Mutational analysis of a nanobody designed against a heavy-metal-associated domain-containing protein

The target was a heavy-metal-associated domain-containing protein from Flavobacteriaceae.

Target sequence: MRKLATLKNFKTAEGRKIISRNLPRIKDIVILDMDVENSTITFLHANKAALERVKSDLKCLGFPICDLQDQNKKSFVSKKNQLINS

Starting nanobody, numbered sequentially along the chain: QVQLQESGGGLVQAGGSLRVSCAASGRTSGIIGMAWFRQAPGKEREFLAAMNRDGNTAYGDSVRGRFTISRDYAKNSVDLQLDGLRPEDTAVYYCAALDYRRLYLPEDESYYWGQGTQVTVSS

Co-folded model of the target and the binder:
Amino acid sequence: MRKLATLKNFKTAEGRKIISRNLPRIKDIVILDMDVENSTITFLHANKAALERVKSDLKCLGFPICDLQDQNKKSFVSKKNQLINS
Amino acid sequence: QVQLQESGGGLVQAGGSLRVSCAASGRTSGIIGMAWFRQAPGKEREFLAAMNRDGNTAYGDSVRGRFTISRDYAKNSVDLQLDGLRPEDTAVYYCAALDYRRLYLPEDESYYWGQGTQVTVSS
């Protein structure tokens, strides 16, 4: 399952480094993209338990999720990727 | 613009092992992740394993501890080692690749897909 998460406080390269160092420790998560300009991460999770660990760990690191979108919906369109492809 | 070439499928007895391989060619510099899926007749496609460019991995619950995804740098491939095979593992095994430029699409429409390789496990 692929998710696009918007994170609070995620605006700097320092935040990116913190997440890059810590979040990959979560079993059954694959990080696909981190976008500091839009304060988002894109990741795969293999199961619900892995998703809950991502939510919990991001909160503990100081970057709680404030919006979470399923990328499996046909109506989903990322503004970042539209600009790249157009 | 990305082509995926799968190999390594075949017939094996229950309890046996196989290694399936996926090589990517074409415009591969944008690939951010590779995954393996399978589909048995009359069933939905099932996620097995994924790996990103940095080597982070995820496994589906049904295959945890039996299947191992790995990168073969010499062959420039992403492989899935299939151990402890059972007749219920019989399926077509598909490699999938995600390019960062396709992240705007729904997940099932965003992958490049291989043709699949048949794995048959006899009892």

All structures and binding effects reported here were computed, and they would need to be confirmed by experiment.

Taken on its own, L105I in CDR3 was predicted to favor binding. Both leucine and isoleucine formed a backbone hydrogen bond to target Arg2, and the gains arose elsewhere: binder Phe47 met target Leu44, binder Leu103 reached target Thr42, and binder Tyr104 hydrogen-bonded to target Lys80. The reshaped side chain may have helped indirectly by settling the loop. This mutant replaced the starting design as the reference.

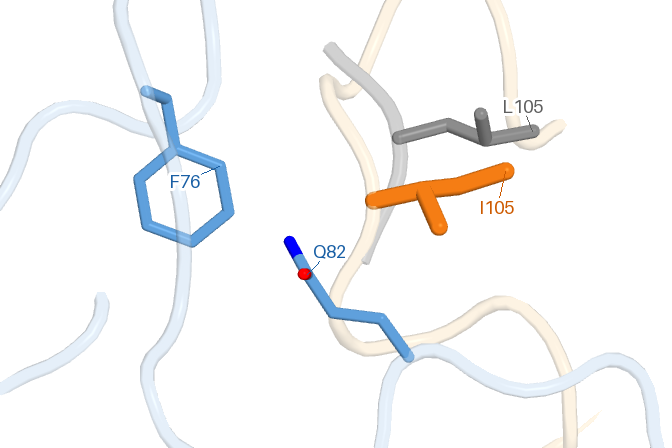
L105I near target Phe76 and Gln82, with the old side chain in gray, the new one in orange and target residues in blue. Dashes in these pictures mark polar contacts in a single prediction; the text goes by what most predictions agree on, which may be fewer bonds.

When Y104G in CDR3 was modeled, the complex was strongly destabilized. Binder Tyr104 had rested against target Leu4, Ser78 and Lys80 and hydrogen-bonded to Asp33 and Lys80, whereas the mutant could not be placed reliably. Glycine both removes the side chain and frees the backbone, so a loosened loop could have mattered as much as the lost contacts.

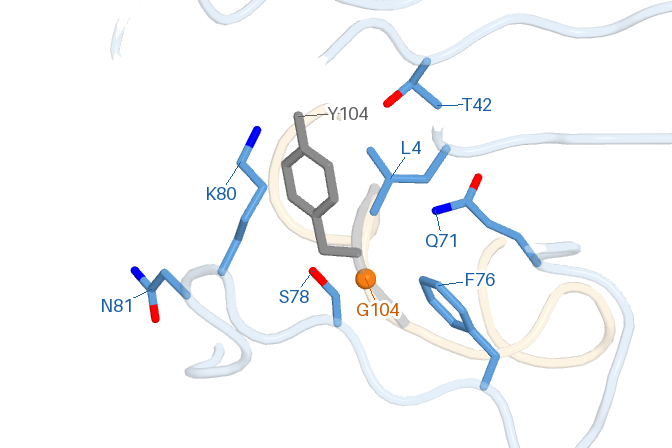
Y104G overlaid on the reference pose, with target Leu4, Ser78 and Lys80.

The neighboring mutation, L103G, probably gave a much worse binder, according to the prediction. Binder Leu103 had lain against target Leu32, Asp33 and Thr42, with its backbone hydrogen-bonded to Arg2 and Gln71. No dependable binding arrangement emerged with glycine, suggesting that the leucine side chain helped hold this stretch of backbone against the target.

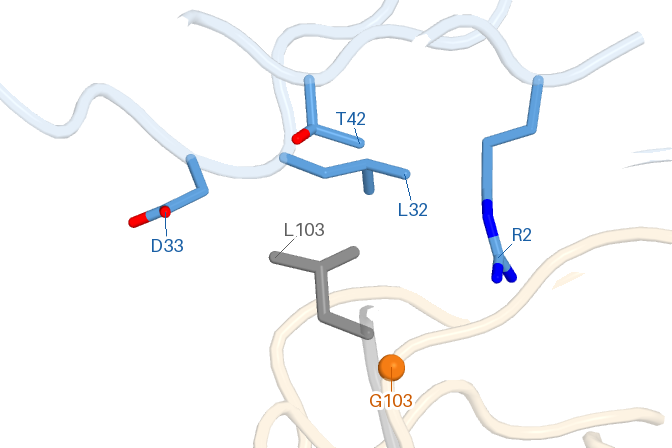
L103G overlaid on the reference pose, with target Arg2, Leu32, Asp33 and Thr42.

By itself, L103Y was also predicted to disfavor binding strongly. The mutant's position on the target was uncertain, so no contacts could be assigned to the tyrosine. Since both removing and enlarging the side chain were costly, the space beside target Leu32 and Thr42 seemed to suit a medium-sized aliphatic group.

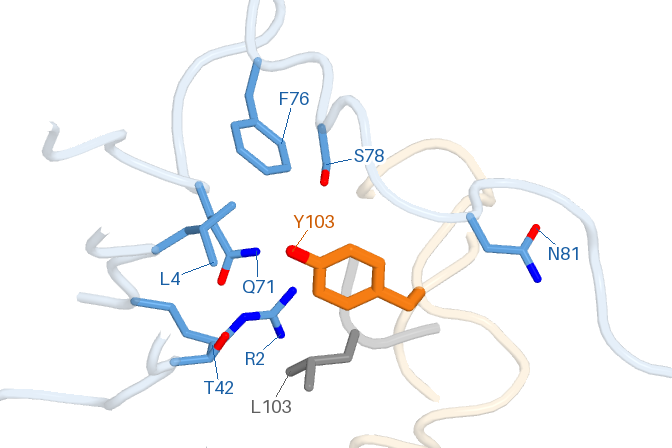
L103Y overlaid on the reference pose, with target Arg2, Leu4, Thr42 and Gln71.

When N52L in CDR2 was modeled, the complex became much less stable. Binder Asn52 had contacted target Val30 and hydrogen-bonded to the backbone of Ile31, and the mutant had no well-defined pose. Although this target strand carries hydrophobic side chains, its backbone likely needed a polar partner, which a leucine side chain cannot supply.

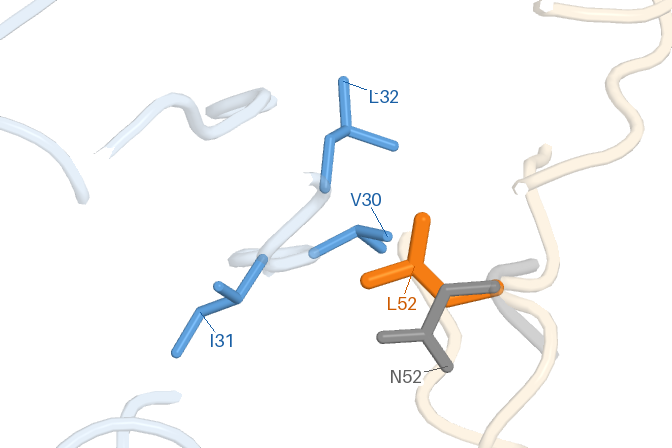
N52L overlaid on the reference pose, with target Val30, Ile31 and Leu32.

The CDR3 mutant E107D was expected to be a far worse binder. Binder Glu107 had hydrogen-bonded to the backbone of target Arg2, paired its own backbone with that of Gln71, and lain against Arg2, Gln71 and Asn72. The mutant could not be positioned with confidence. Aspartate keeps the charge but is one methylene shorter, so reach was probably important.

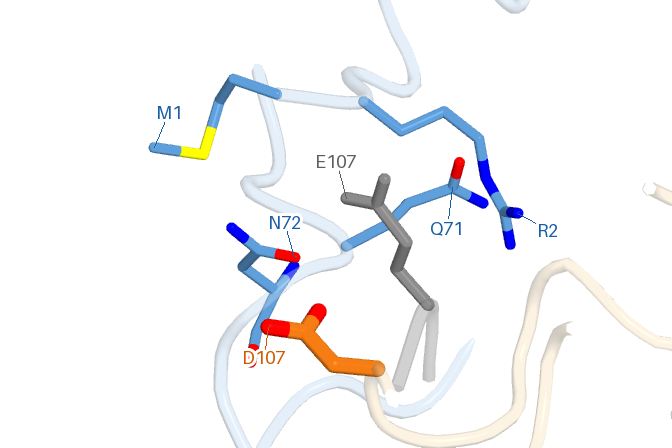
E107D overlaid on the reference pose, with target Arg2, Gln71 and Asn72.

On its own, Y59K in CDR2 was predicted to disfavor binding. The backbone hydrogen bond to target Asp28 persisted, and the lysine formed no salt bridge with that residue. The contacts therefore did not explain the decline, although the tyrosine ring may have supported the nanobody's local structure.

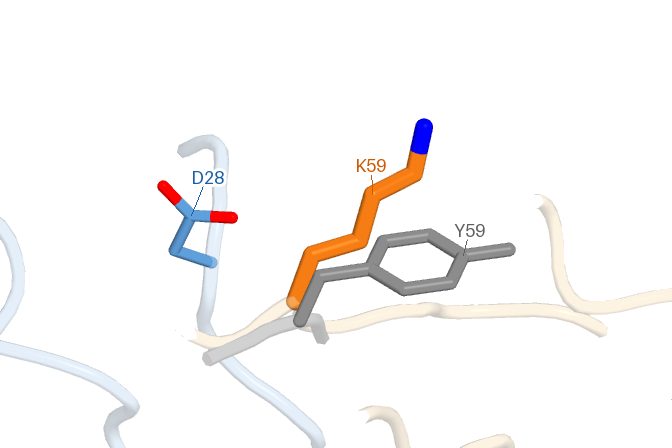
Y59K beside target Asp28.

Modeling N56S in CDR2 destabilized the complex substantially. Binder Asn56 had touched Pro24 in a target helix, whereas the serine mutant yielded no reliable placement. Serine remains polar but may have been too short to reach this surface.

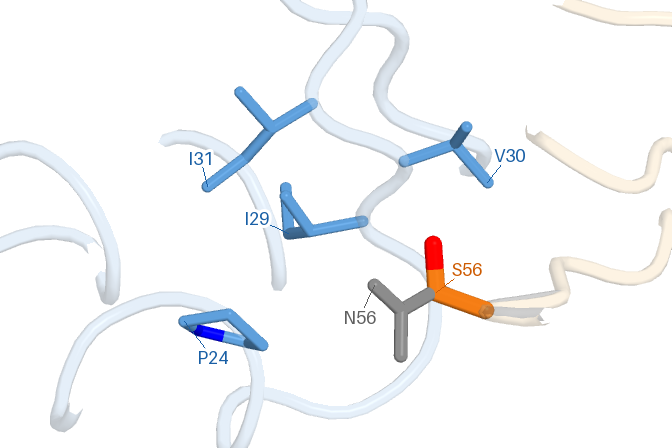
N56S overlaid on the reference pose, with target Pro24, Val30 and Ile31.

The CDR3 mutation Y104H was probably a neutral change for predicted binding. Histidine kept none of the tyrosine's contacts with target Leu4, Asp33, Ser78 and Lys80 in any consistent way, and binder Phe47 lost touch with target Leu44. These contacts thus seemed dispensable, which pointed to backbone flexibility as the likelier problem with glycine. The reference was retained.

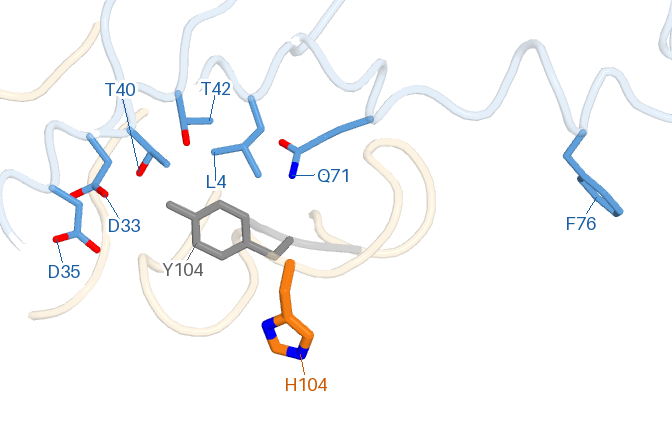
Y104H with target Leu4, Asp33, Thr42 and Gln71.

Taken alone, Y104N likewise appeared binding-neutral in the model. Asparagine exchanged the tyrosine's interactions for a contact with target Asn81, and binder Phe47 again parted from target Leu44. An aromatic ring was apparently not required here, but with no gain the mutation was not carried forward.

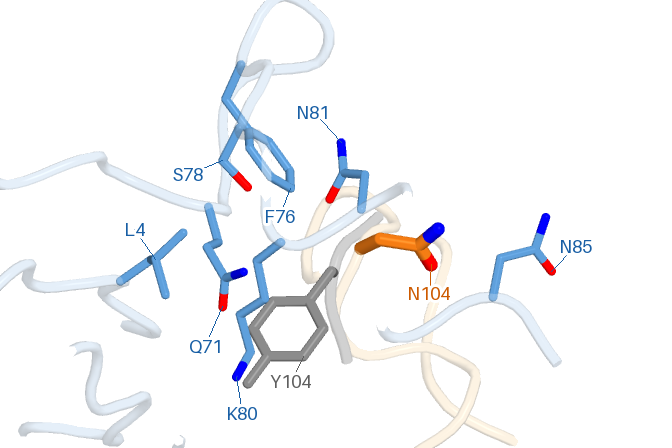
Y104N with target Leu4, Lys80, Asn81 and Asn85.

When Y100N in CDR3 was modeled, the complex was greatly destabilized. Binder Tyr100 had made no persistent contact with the target, yet the mutant lacked a trustworthy pose. Direct contacts could not account for this result; the ring may instead have braced CDR3 in its binding conformation.

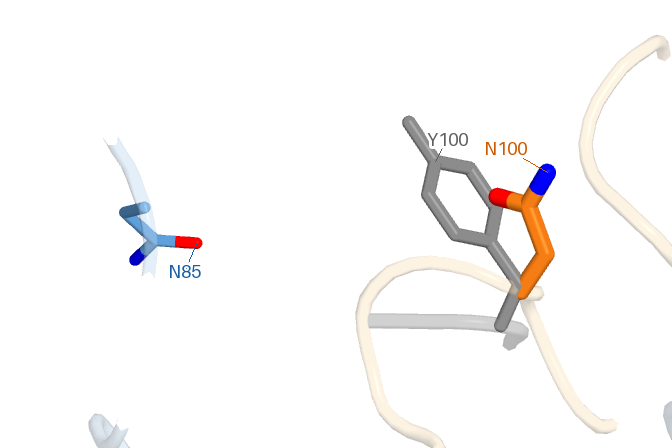
Y100N with target Asn85.

The CDR3 mutant E107Y was predicted to be a much poorer binder. No clear arrangement replaced the network that binder Glu107 had formed with target Arg2, Gln71 and Asn72. Tyrosine is bulky and uncharged, and together with the aspartate result this suggested a need for both the length and the carboxylate of glutamate.

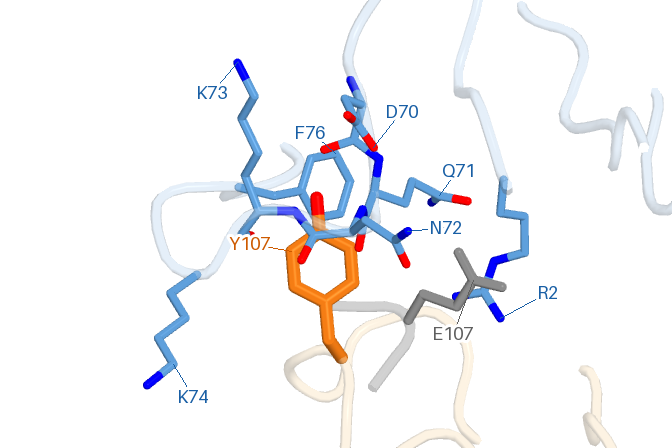
E107Y overlaid on the reference pose, with target Arg2, Gln71, Asn72 and Lys73.

Considered alone, I105V in CDR3 was predicted to disfavor binding strongly. Binder Ile105 had engaged target Arg2 only through its backbone, a bond valine could in principle also make, but the mutant could not be placed with any certainty. Both residues are beta-branched, so branching alone did not explain the advantage of isoleucine. The additional carbon shared by isoleucine and leucine may have been needed to support the loop.

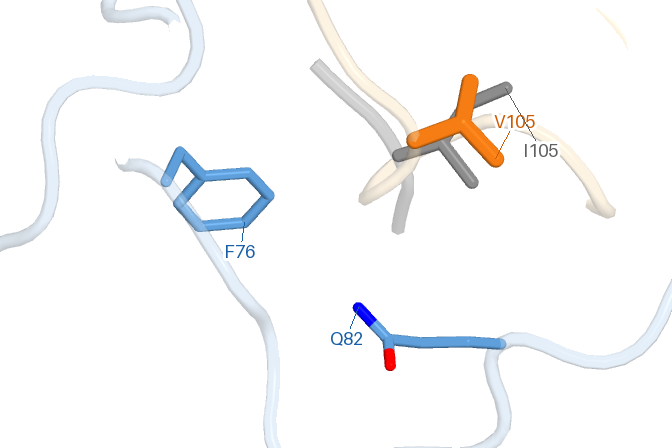
I105V overlaid on the reference pose, with target Phe76 and Gln82.

When N56Q in CDR2 was modeled, the complex was stabilized. Binder Gln56 kept the asparagine's contact with target Pro24, extended to Val30 and Ile31, and hydrogen-bonded to the Ile31 backbone. Elsewhere, binder Asp61 no longer sat close to the like-charged target Asp28. The extra methylene plausibly brought the amide within reach of the strand, consistent with the poor showing of the shorter serine. This mutant, carrying L105I+N56Q, became the reference.

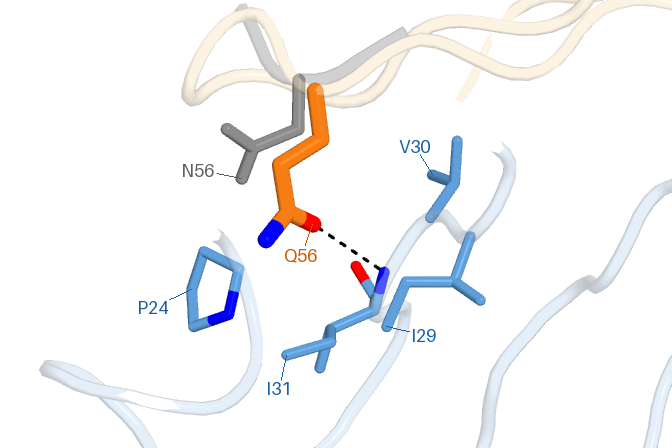
N56Q with target Pro24, Ile29, Val30 and Ile31.

Introduced into this new reference, E107D again gave what was expected to be a far worse binder. Binder Glu107 had still contacted target Arg2 and Asn72 and hydrogen-bonded to the backbones of Arg2 and Gln71, while the mutant's placement was once more unresolved. The added CDR2 contacts evidently did not compensate for the shorter side chain.

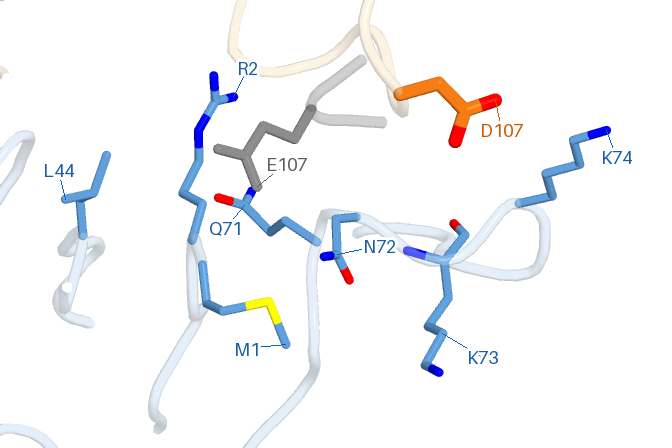
E107D overlaid on the updated reference pose, with target Met1, Arg2, Gln71 and Asn72.

Taken on its own, G33L in CDR1 was predicted to favor binding. Binder Gly33 had made no lasting target contact, whereas leucine nestled against target Leu32, probably covering more of that hydrophobic side chain. Binder Asp61 gained a hydrogen bond to target Asn47, and binder Glu107 reached target Met1. In exchange, binder Ala50 and Leu98 lost their contacts with target Leu44 and Leu32, respectively, indicating some local repacking. The mutation was retained.

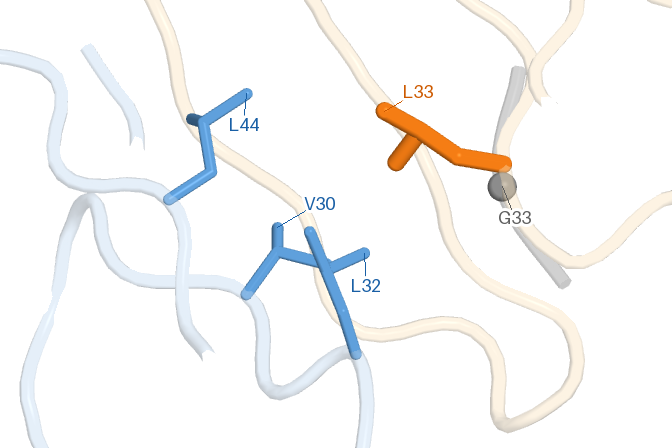
G33L with target Val30, Leu32 and Leu44.

The best design overall carried G33L+N56Q+L105I. It was predicted to bind far better than the starting nanobody, and its interface was modeled with confidence.

Final sequence: QVQLQESGGGLVQAGGSLRVSCAASGRTSGIILMAWFRQAPGKEREFLAAMNRDGQTAYGDSVRGRFTISRDYAKNSVDLQLDGLRPEDTAVYYCAALDYRRLYIPEDESYYWGQGTQVTVSS

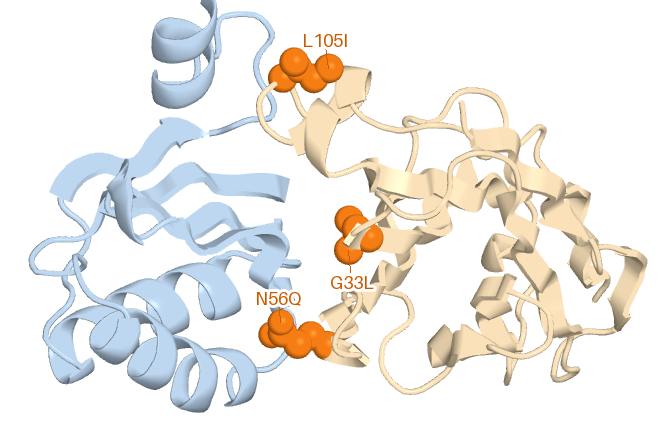
The final complex, with the target in pale blue, the binder in pale orange and the side chains that differ from the start as orange spheres.

Overall, the predictions favored a binder that covered the target's hydrophobic strand residues while hydrogen-bonding to the nearby backbone. Target Leu32 was met by aliphatic side chains at binder positions 32, 33 and 103, with leucine preferred over glycine at 33 and over both glycine and tyrosine at 103. The backbone of target Ile31 was best served by the amides of binder Asn52 and Gln56, the latter long enough to touch Pro24 as well. The patch around target Arg2, Gln71 and Asn72 favored glutamate at binder position 107. Framework contacts completed the interface, with binder Phe47 against target Leu44, Asp61 hydrogen-bonded to Asn47 and Arg64 salt-bridged to Asp28, although these binder residues were not varied.

The predictions also favored keeping binder Tyr59, Tyr100 and Ile105, whose side chains seemed to act indirectly, while position 104 accepted tyrosine, histidine or asparagine. The changes to avoid in the binder were glycine at 103 or 104, tyrosine at 103 or 107, leucine at 52, lysine at 59, asparagine at 100, and shortened side chains at 56, 105 or 107.